The target was a carboxypeptidase regulatory-like domain-containing protein from Thaumasiovibrio.

Target sequence: MFGFKTITLSAMILASTAAFADIRVTDDHTGLWVKVEDSAGQPDAGAKVMITNLPQNRTVYTTNDSGRVFIPISLPSSRSVKLEAVTSDGEELSRYALFSTSND

Starting binder sequence: SEKIREKIIDLGLLIIEYLLSEKKNKEKADDALNKAVDLIEEEFSEEIQEKVLNKIVRVAQKAAKKSKYYYKKYKKKYRKIFQKILDEAEKEQ

Co-folded model of the target and the binder:
């Protein structure tokens, strides 16, 4: 940290972090509806979303203009799935979601 | 620790309760799930964490397919099932 100029920049950065990006999830037994919100709380179109704890589902999905994408899931039993997302401005997010299959 | 494991069990029961609530509050069930993940990561080795989590989730999802009445009647049984899951995980690590 160097001088008052650096302190002013740090204060400006802190003021810009008023909200947090987020991943929201709903389950319809055929997959997950995923919504990504940016740090301003607005839908984040163009976010990249992936399930990382299913070895056969490594597809990268891109959210639409409403910040939403559907990820189809076909599993023999209910389980948790881990979602990882990168917002359009580069923020990395992760969250676990419950997935309930009709097969069990 | 025993206290962390009791909290994990309580969160497993809370997941069932949110899934059985009148509105099927998935968002709060997922919140409880993520709190349980944090505690499982603190308590168990990395290689078994997901196995433990998935066993808890499977029990909770099956319990949630039954009625609120059934859950209230057998809540102690679900607690014992979660305890057994954690006991078996401890032996594996």
């Amino acid at each position: 940290m160097f001088g008052f100029k650096t302190i002013t920049l740090s204060a400006m950065i802190l003021a810009s972090t008023a909200a947090f990006a987020d991943i929201r999830v709903t389950d319809d037994h055929t997959g997950l509806w995923v919504k990504v919100e940016d740090s301003a709380g607005q839908p984040d179109a163009g976010a990249k979303v992936m399930i990382t704890n299913l070895p056969q589902n490594r597809t990268v999905y891109t959210t639409n203009d409403s910040g939403r994408v559907f990820i189809p899931i076909s599993l023999p039993s209910s389980r948790s799935v881990k979602l990882e997302a990168v917002t359009s401005d580069g923020e990395e997010l992760s969250r676990y979601a419950l997935f309930s299959t009709s097969n069990d | 620790s025993e206290k962390i494991r009791e909290k994990i069990i309580d969160l497993g029961l809370l997941i069932i309760e949110y899934l059985l609530s009148e509105k099927k509050n998935k968002e709060k069930a997922d919140d409880a799930l993520n709190k349980a993940v944090d505690l499982i990561e603190e308590e168990f080795s990395e290689e078994i964490q997901e196995k433990v989590l998935n066993k808890i989730v499977r029990v909770a999802q099956k319990a949630a397919k039954k009625s609120k009445y059934y859950y209230k009647k057998y809540k102690k049984k679900y607690r014992k099932i979660f305890q057994k899951i954690l006991d078996e995980a401890e032996k594996e690590q």

All structures and binding effects described here were computed rather than measured.

## Mutant 1: D30V and N34L

When D30V and N34L were modeled, the complex was greatly destabilized, and the binder could not be placed reliably. On helix 2, D30 and N34 had hydrogen-bonded to the target's strand backbone at L98 and Y96, respectively. Hydrocarbon side chains cannot form such bonds, which may explain the loss.

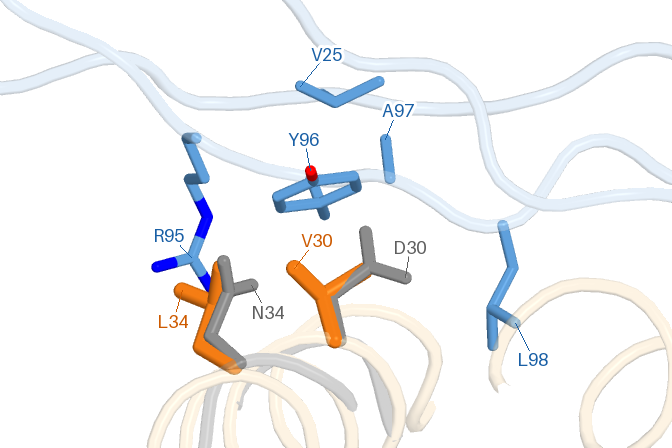
D30V and N34L are overlaid on the earlier pose near target Y96 and L98, with old side chains gray, new ones orange and target residues blue. Dashes in these pictures mark polar contacts in a single prediction; some don't hold up in repeat predictions, and the text doesn't count them.

## Mutant 2: K26Y and N34P

K26Y with N34P was expected to weaken binding severely, leaving no dependable pose. K26, also on helix 2, had touched target D27 and bonded to the L98 backbone. Proline at 34 removed a hydrogen-bonding side chain and may have distorted the helix.

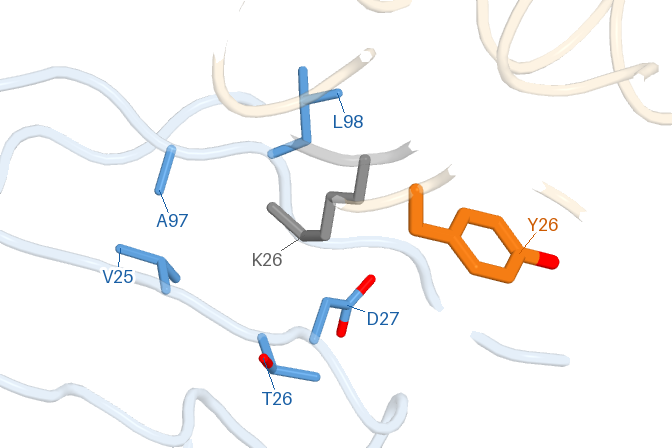
K26Y is shown near target D27 and L98.

## Mutant 3: N34W and V37I

N34W with V37I seemed to diminish predicted affinity sharply, and the binder's placement was uncertain. Both original residues had rested against target Y96. Isoleucine added little bulk, making the replacement of a small amide by tryptophan the likelier cause.

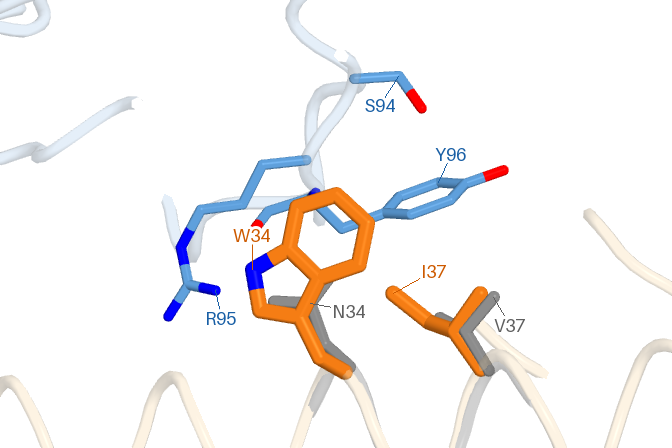
N34W and V37I are overlaid on the earlier pose beside target R95 and Y96.

## Mutant 4: D31Q and E50S

D31Q and E50S together disfavored binding in the model. D31 had formed a salt bridge with target R95, while E50, on helix 3, had paired with target R79 and hydrogen-bonded to target N53. Neither neutral replacement held a stable contact. Binder D30 took over the R95 bridge, apparently without compensating fully.

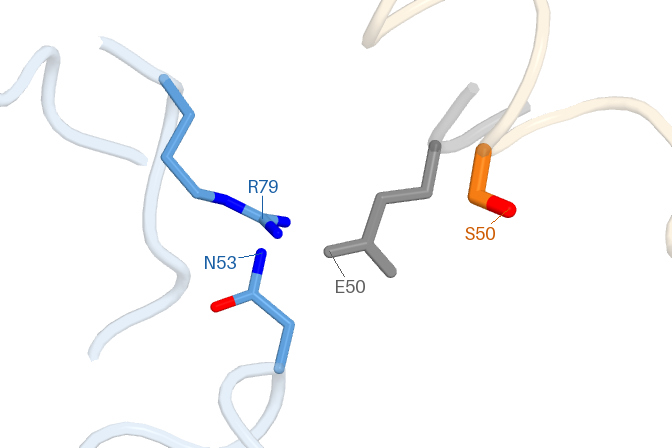
E50S is shown near target N53 and R79.

## Mutant 5: D30E and K65G

Following D30E and K65G, the target was predicted to be bound far worse than by the working design. E30 kept the bond to the target's L98 backbone. Glycine, however, gave up K65's salt bridge to target D104 and its bond to the T101 backbone, and may have loosened helix 3.

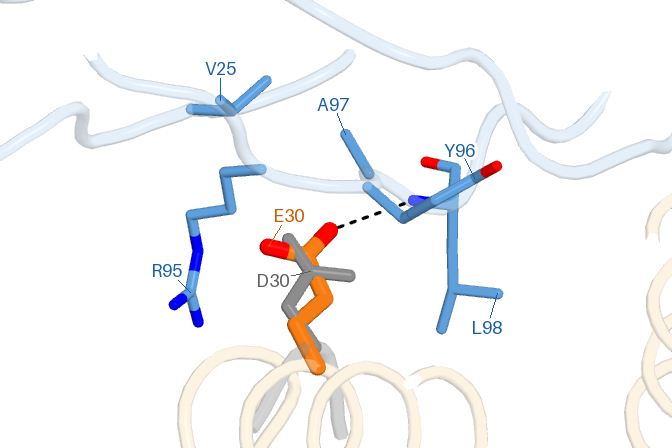
D30E is shown beside target A97 and L98.

## Mutant 6: D30L and E50T

D30L and E50T, placed in the working design, appeared highly unfavorable to predicted binding, and no reliable complex emerged. Leucine could not reproduce D30's bond to the target's L98 backbone, and threonine lacked E50's charge for target R79. Either loss could have contributed.

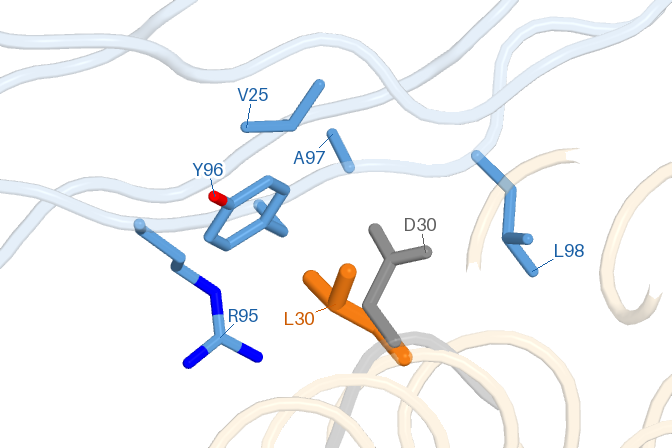
D30L is overlaid on the earlier pose near target A97 and L98.

## Mutant 7: K26I and D31Q

When K26I and D31Q were modeled, the complex was strongly destabilized. I26 only grazed target V25, having lost lysine's bond to the L98 backbone. Q31 again surrendered the target R95 bridge to binder D30, which no longer lay against target A97.

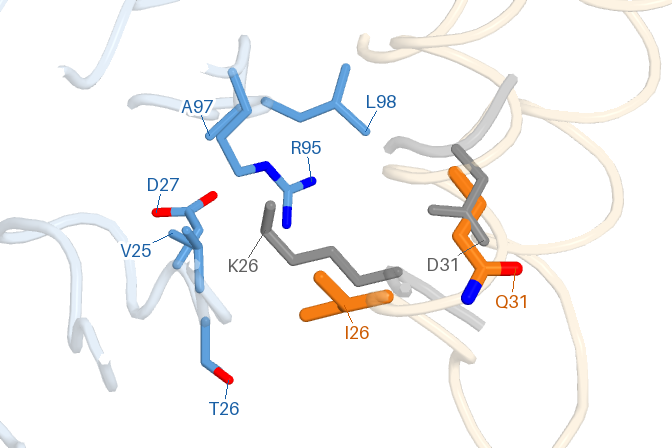
K26I and D31Q are shown with target V25, R95 and L98.

## Mutant 8: I15R and R58K

I15R with R58K was expected to weaken binding greatly, with no trustworthy pose. I15, on helix 1, had lightly touched target L98, and R58, on helix 3, had skimmed target S77 and S78. These faint contacts explained little, although a charge may have been poorly accommodated beside the hydrophobic L98.

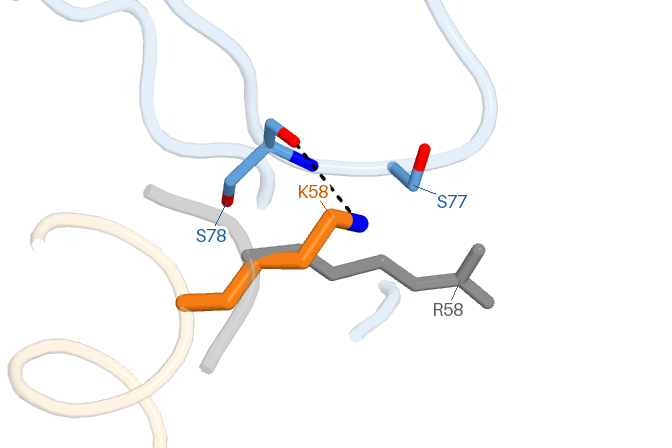
R58K is shown near target S77 and S78.

## Mutant 9: A29L and Q61N

A29L with Q61N seemed to diminish modeled affinity greatly. Like alanine, L29 merely brushed target L98. On helix 3, the shorter N61 stayed against target S78 but traded a bond to the F99 backbone for one to S100, while binder K26 lost contact with target D27. These modest shifts did not account for so large a decline.

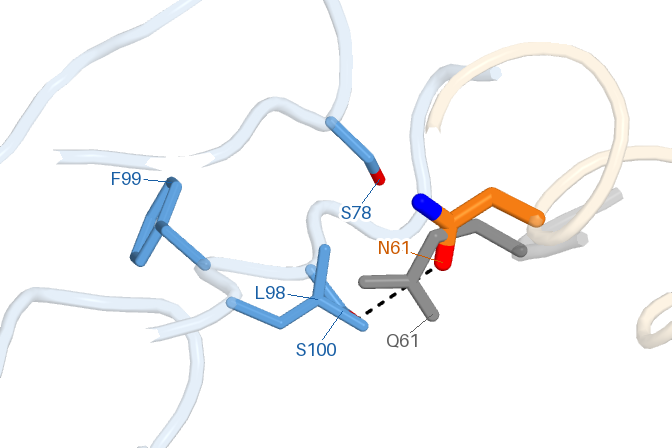
Q61N is shown with target S78, F99 and S100.

## Mutant 10: K26Q and Q61V

K26Q and Q61V together favored binding in the model, and both entered the working design. Q26 preserved the bond to the target's L98 backbone without a charge. V61 gave up the bond to target F99 but nestled against S78 and S100, suggesting that compact nonpolar contact could serve there. Neither edit's contribution was isolated.

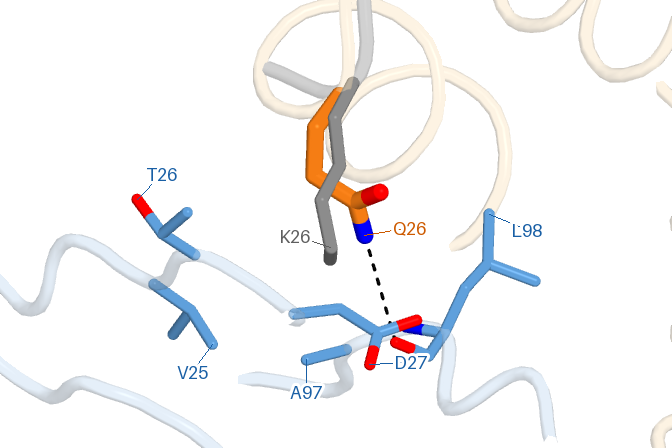
K26Q is shown near target D27 and L98.

## Mutant 11: V57H and V61M

Following V57H and V61M, the target was predicted to be bound far worse, and the binder's position was unresolved. V57 had fitted against target R79 and L98, and V61 against S78 and S100. The larger replacements may have crowded this face of helix 3.

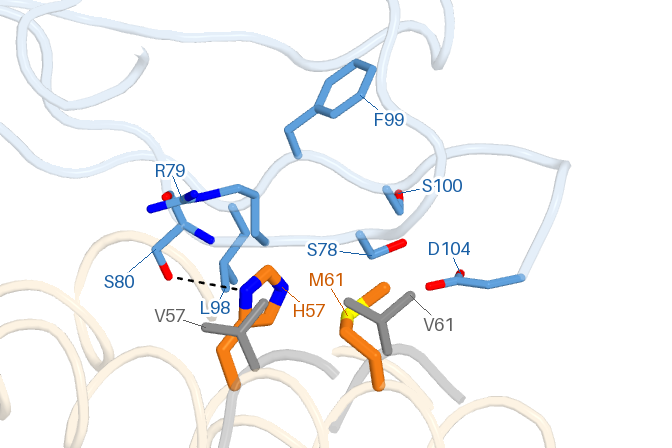
V57H and V61M are shown with target S78, R79, L98 and S100.

## Mutant 12: G12A and D30N

G12A and D30N appeared favorable to predicted binding, and both were carried forward. N30 bonded to the target backbone at V25 as well as L98, plausibly because an amide both donates and accepts hydrogen bonds. Binder Q26 switched from the target's L98 backbone to that of D27, and binder I15 settled against target L98. A12 made no lasting contact but may have steadied helix 1.

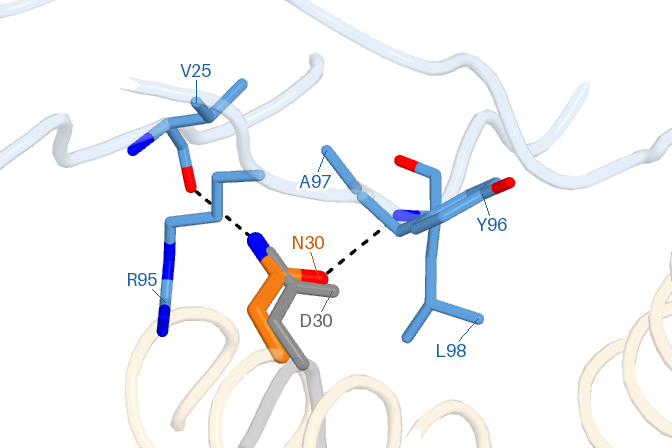
D30N is shown with target V25, A97 and L98.

## Mutant 13: Q26N and L33F

When Q26N and L33F were modeled, the complex was destabilized. N26 added a bond to target D27, and F33 reached target S80 while keeping leucine's contacts with Y96, A97 and L98. However, binder N30 lost its bond to target V25, and binder L19 left target L98. The larger ring may have displaced its neighbors.

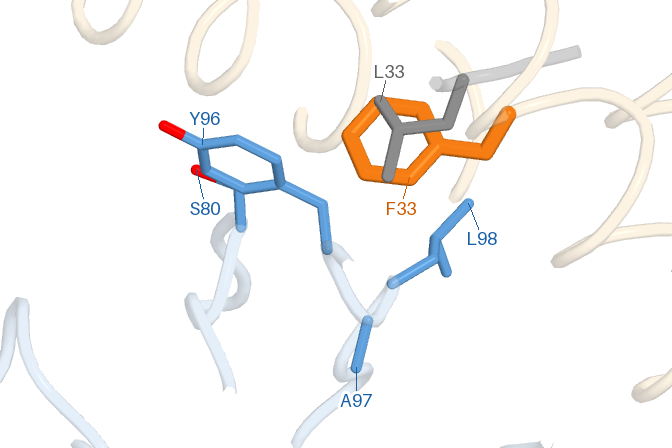
L33F is shown among target S80, Y96, A97 and L98.

## Mutant 14: N34V and N54K

N34V with N54K was expected to weaken binding drastically, and no convincing pose was found. Valine could not replace N34's bond to the target's Y96 backbone. N54, on helix 3, had bonded to the backbone and side chain of target S80, an arrangement that a long lysine beside target R79 was unlikely to preserve.

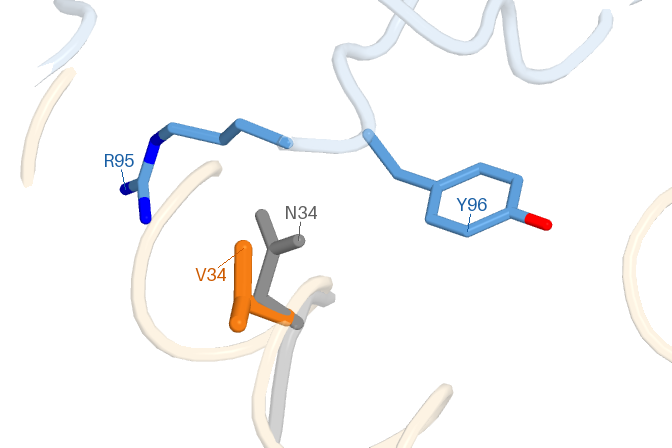
N34V is overlaid on the earlier pose beside target R95 and Y96.

## Mutant 15: N30M and N54S

N30M with N54S seemed to diminish computed affinity severely. M30 touched target V25, A97 and L98 without hydrogen bonding, and the shorter S54 lost its hold on target R79 and S80. Binder I15 and L19 also slipped off target L98. Nonpolar contact apparently could not replace the two amides.

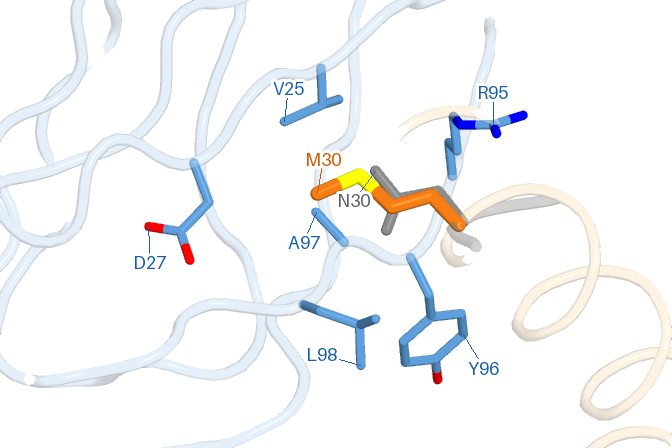
N30M is shown with target V25, A97 and L98.

## Mutant 16: Q26H and N34L

Q26H and N34L together strongly disfavored modeled binding, leaving the pose in doubt. Q26 had touched target T26 and bonded to the D27 backbone, and N34 had bonded to the Y96 backbone. Every replacement of N34 had behaved this way, implicating its amide, though always alongside another edit.

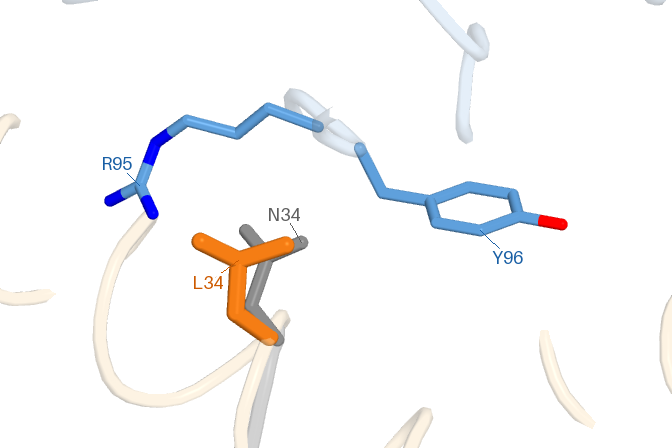
N34L is overlaid on the earlier pose beside target R95 and Y96.

## Mutant 17: E27S and L53I

Following E27S and L53I, the target was predicted to be bound about as well as by the working design, and neither edit was kept. Serine lost E27's salt bridge to target R24, while I53 stayed against target Y96 but left S80. New contacts, from binder E50 to target Y96 and binder V57 to target S80, may have compensated.

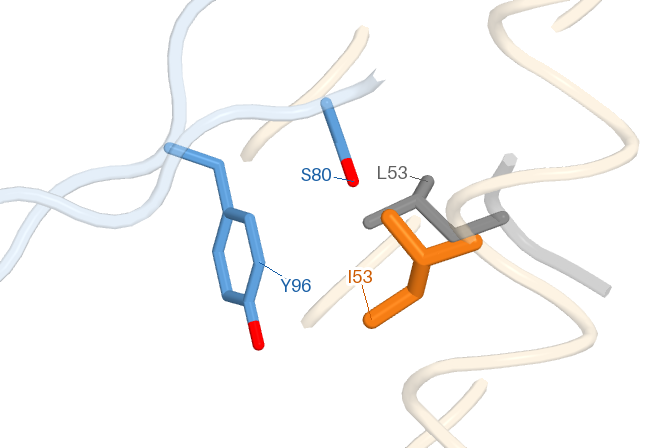
L53I is shown with target S80 and Y96.

## Mutant 18: I15V and D31P

I15V and D31P appeared largely inconsequential for predicted binding and were not retained. V15 maintained contact with target L98, whereas P31 lost the bridge to target R95, and binder L19 and Q26 also lost contacts. The D31 bridge thus seemed dispensable, casting suspicion on E50S and K26I in mutants 4 and 7.

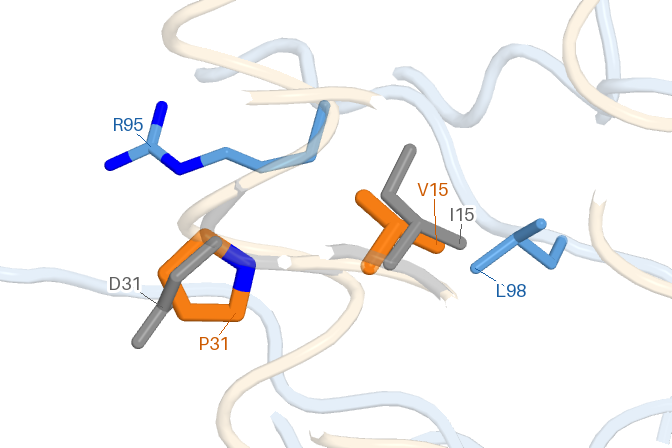
I15V and D31P are shown with target L98 and R95.

## What the predictions favored

The best design was mutant 12, which carried G12A, K26Q, D30N and Q61V and had a confidently modeled interface.

Final binder sequence: SEKIREKIIDLALLIIEYLLSEKKNQEKANDALNKAVDLIEEEFSEEIQEKVLNKIVRVAVKAAKKSKYYYKKYKKKYRKIFQKILDEAEKEQ

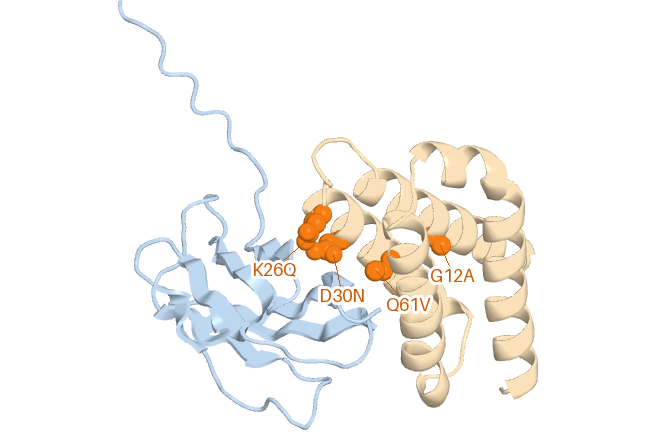
The final complex is shown with the target pale blue, the binder pale orange and side chains differing from the start as orange spheres.

Because edits came in pairs, individual preferences remained inferences. The predictions chiefly favored amides that bonded to the target's exposed backbone: binder N30 to V25 and L98, N34 to Y96, and N54 to S80, with glutamine suiting position 26. Around these, they favored moderately sized aliphatic residues at binder positions 15, 19, 33, 37, 53 and 57, covering target Y96 and L98, and valine at 61 against target S78 and S100. Binder E50 and K65, paired with target R79 and D104, seemed worth keeping, whereas the bridges from binder E27 and D31 appeared expendable. The changes to avoid were hydrophobic replacements at binder positions 30 and 34, loss of the amide at 54, added bulk at 33, 57 or 61, and a charge at 15.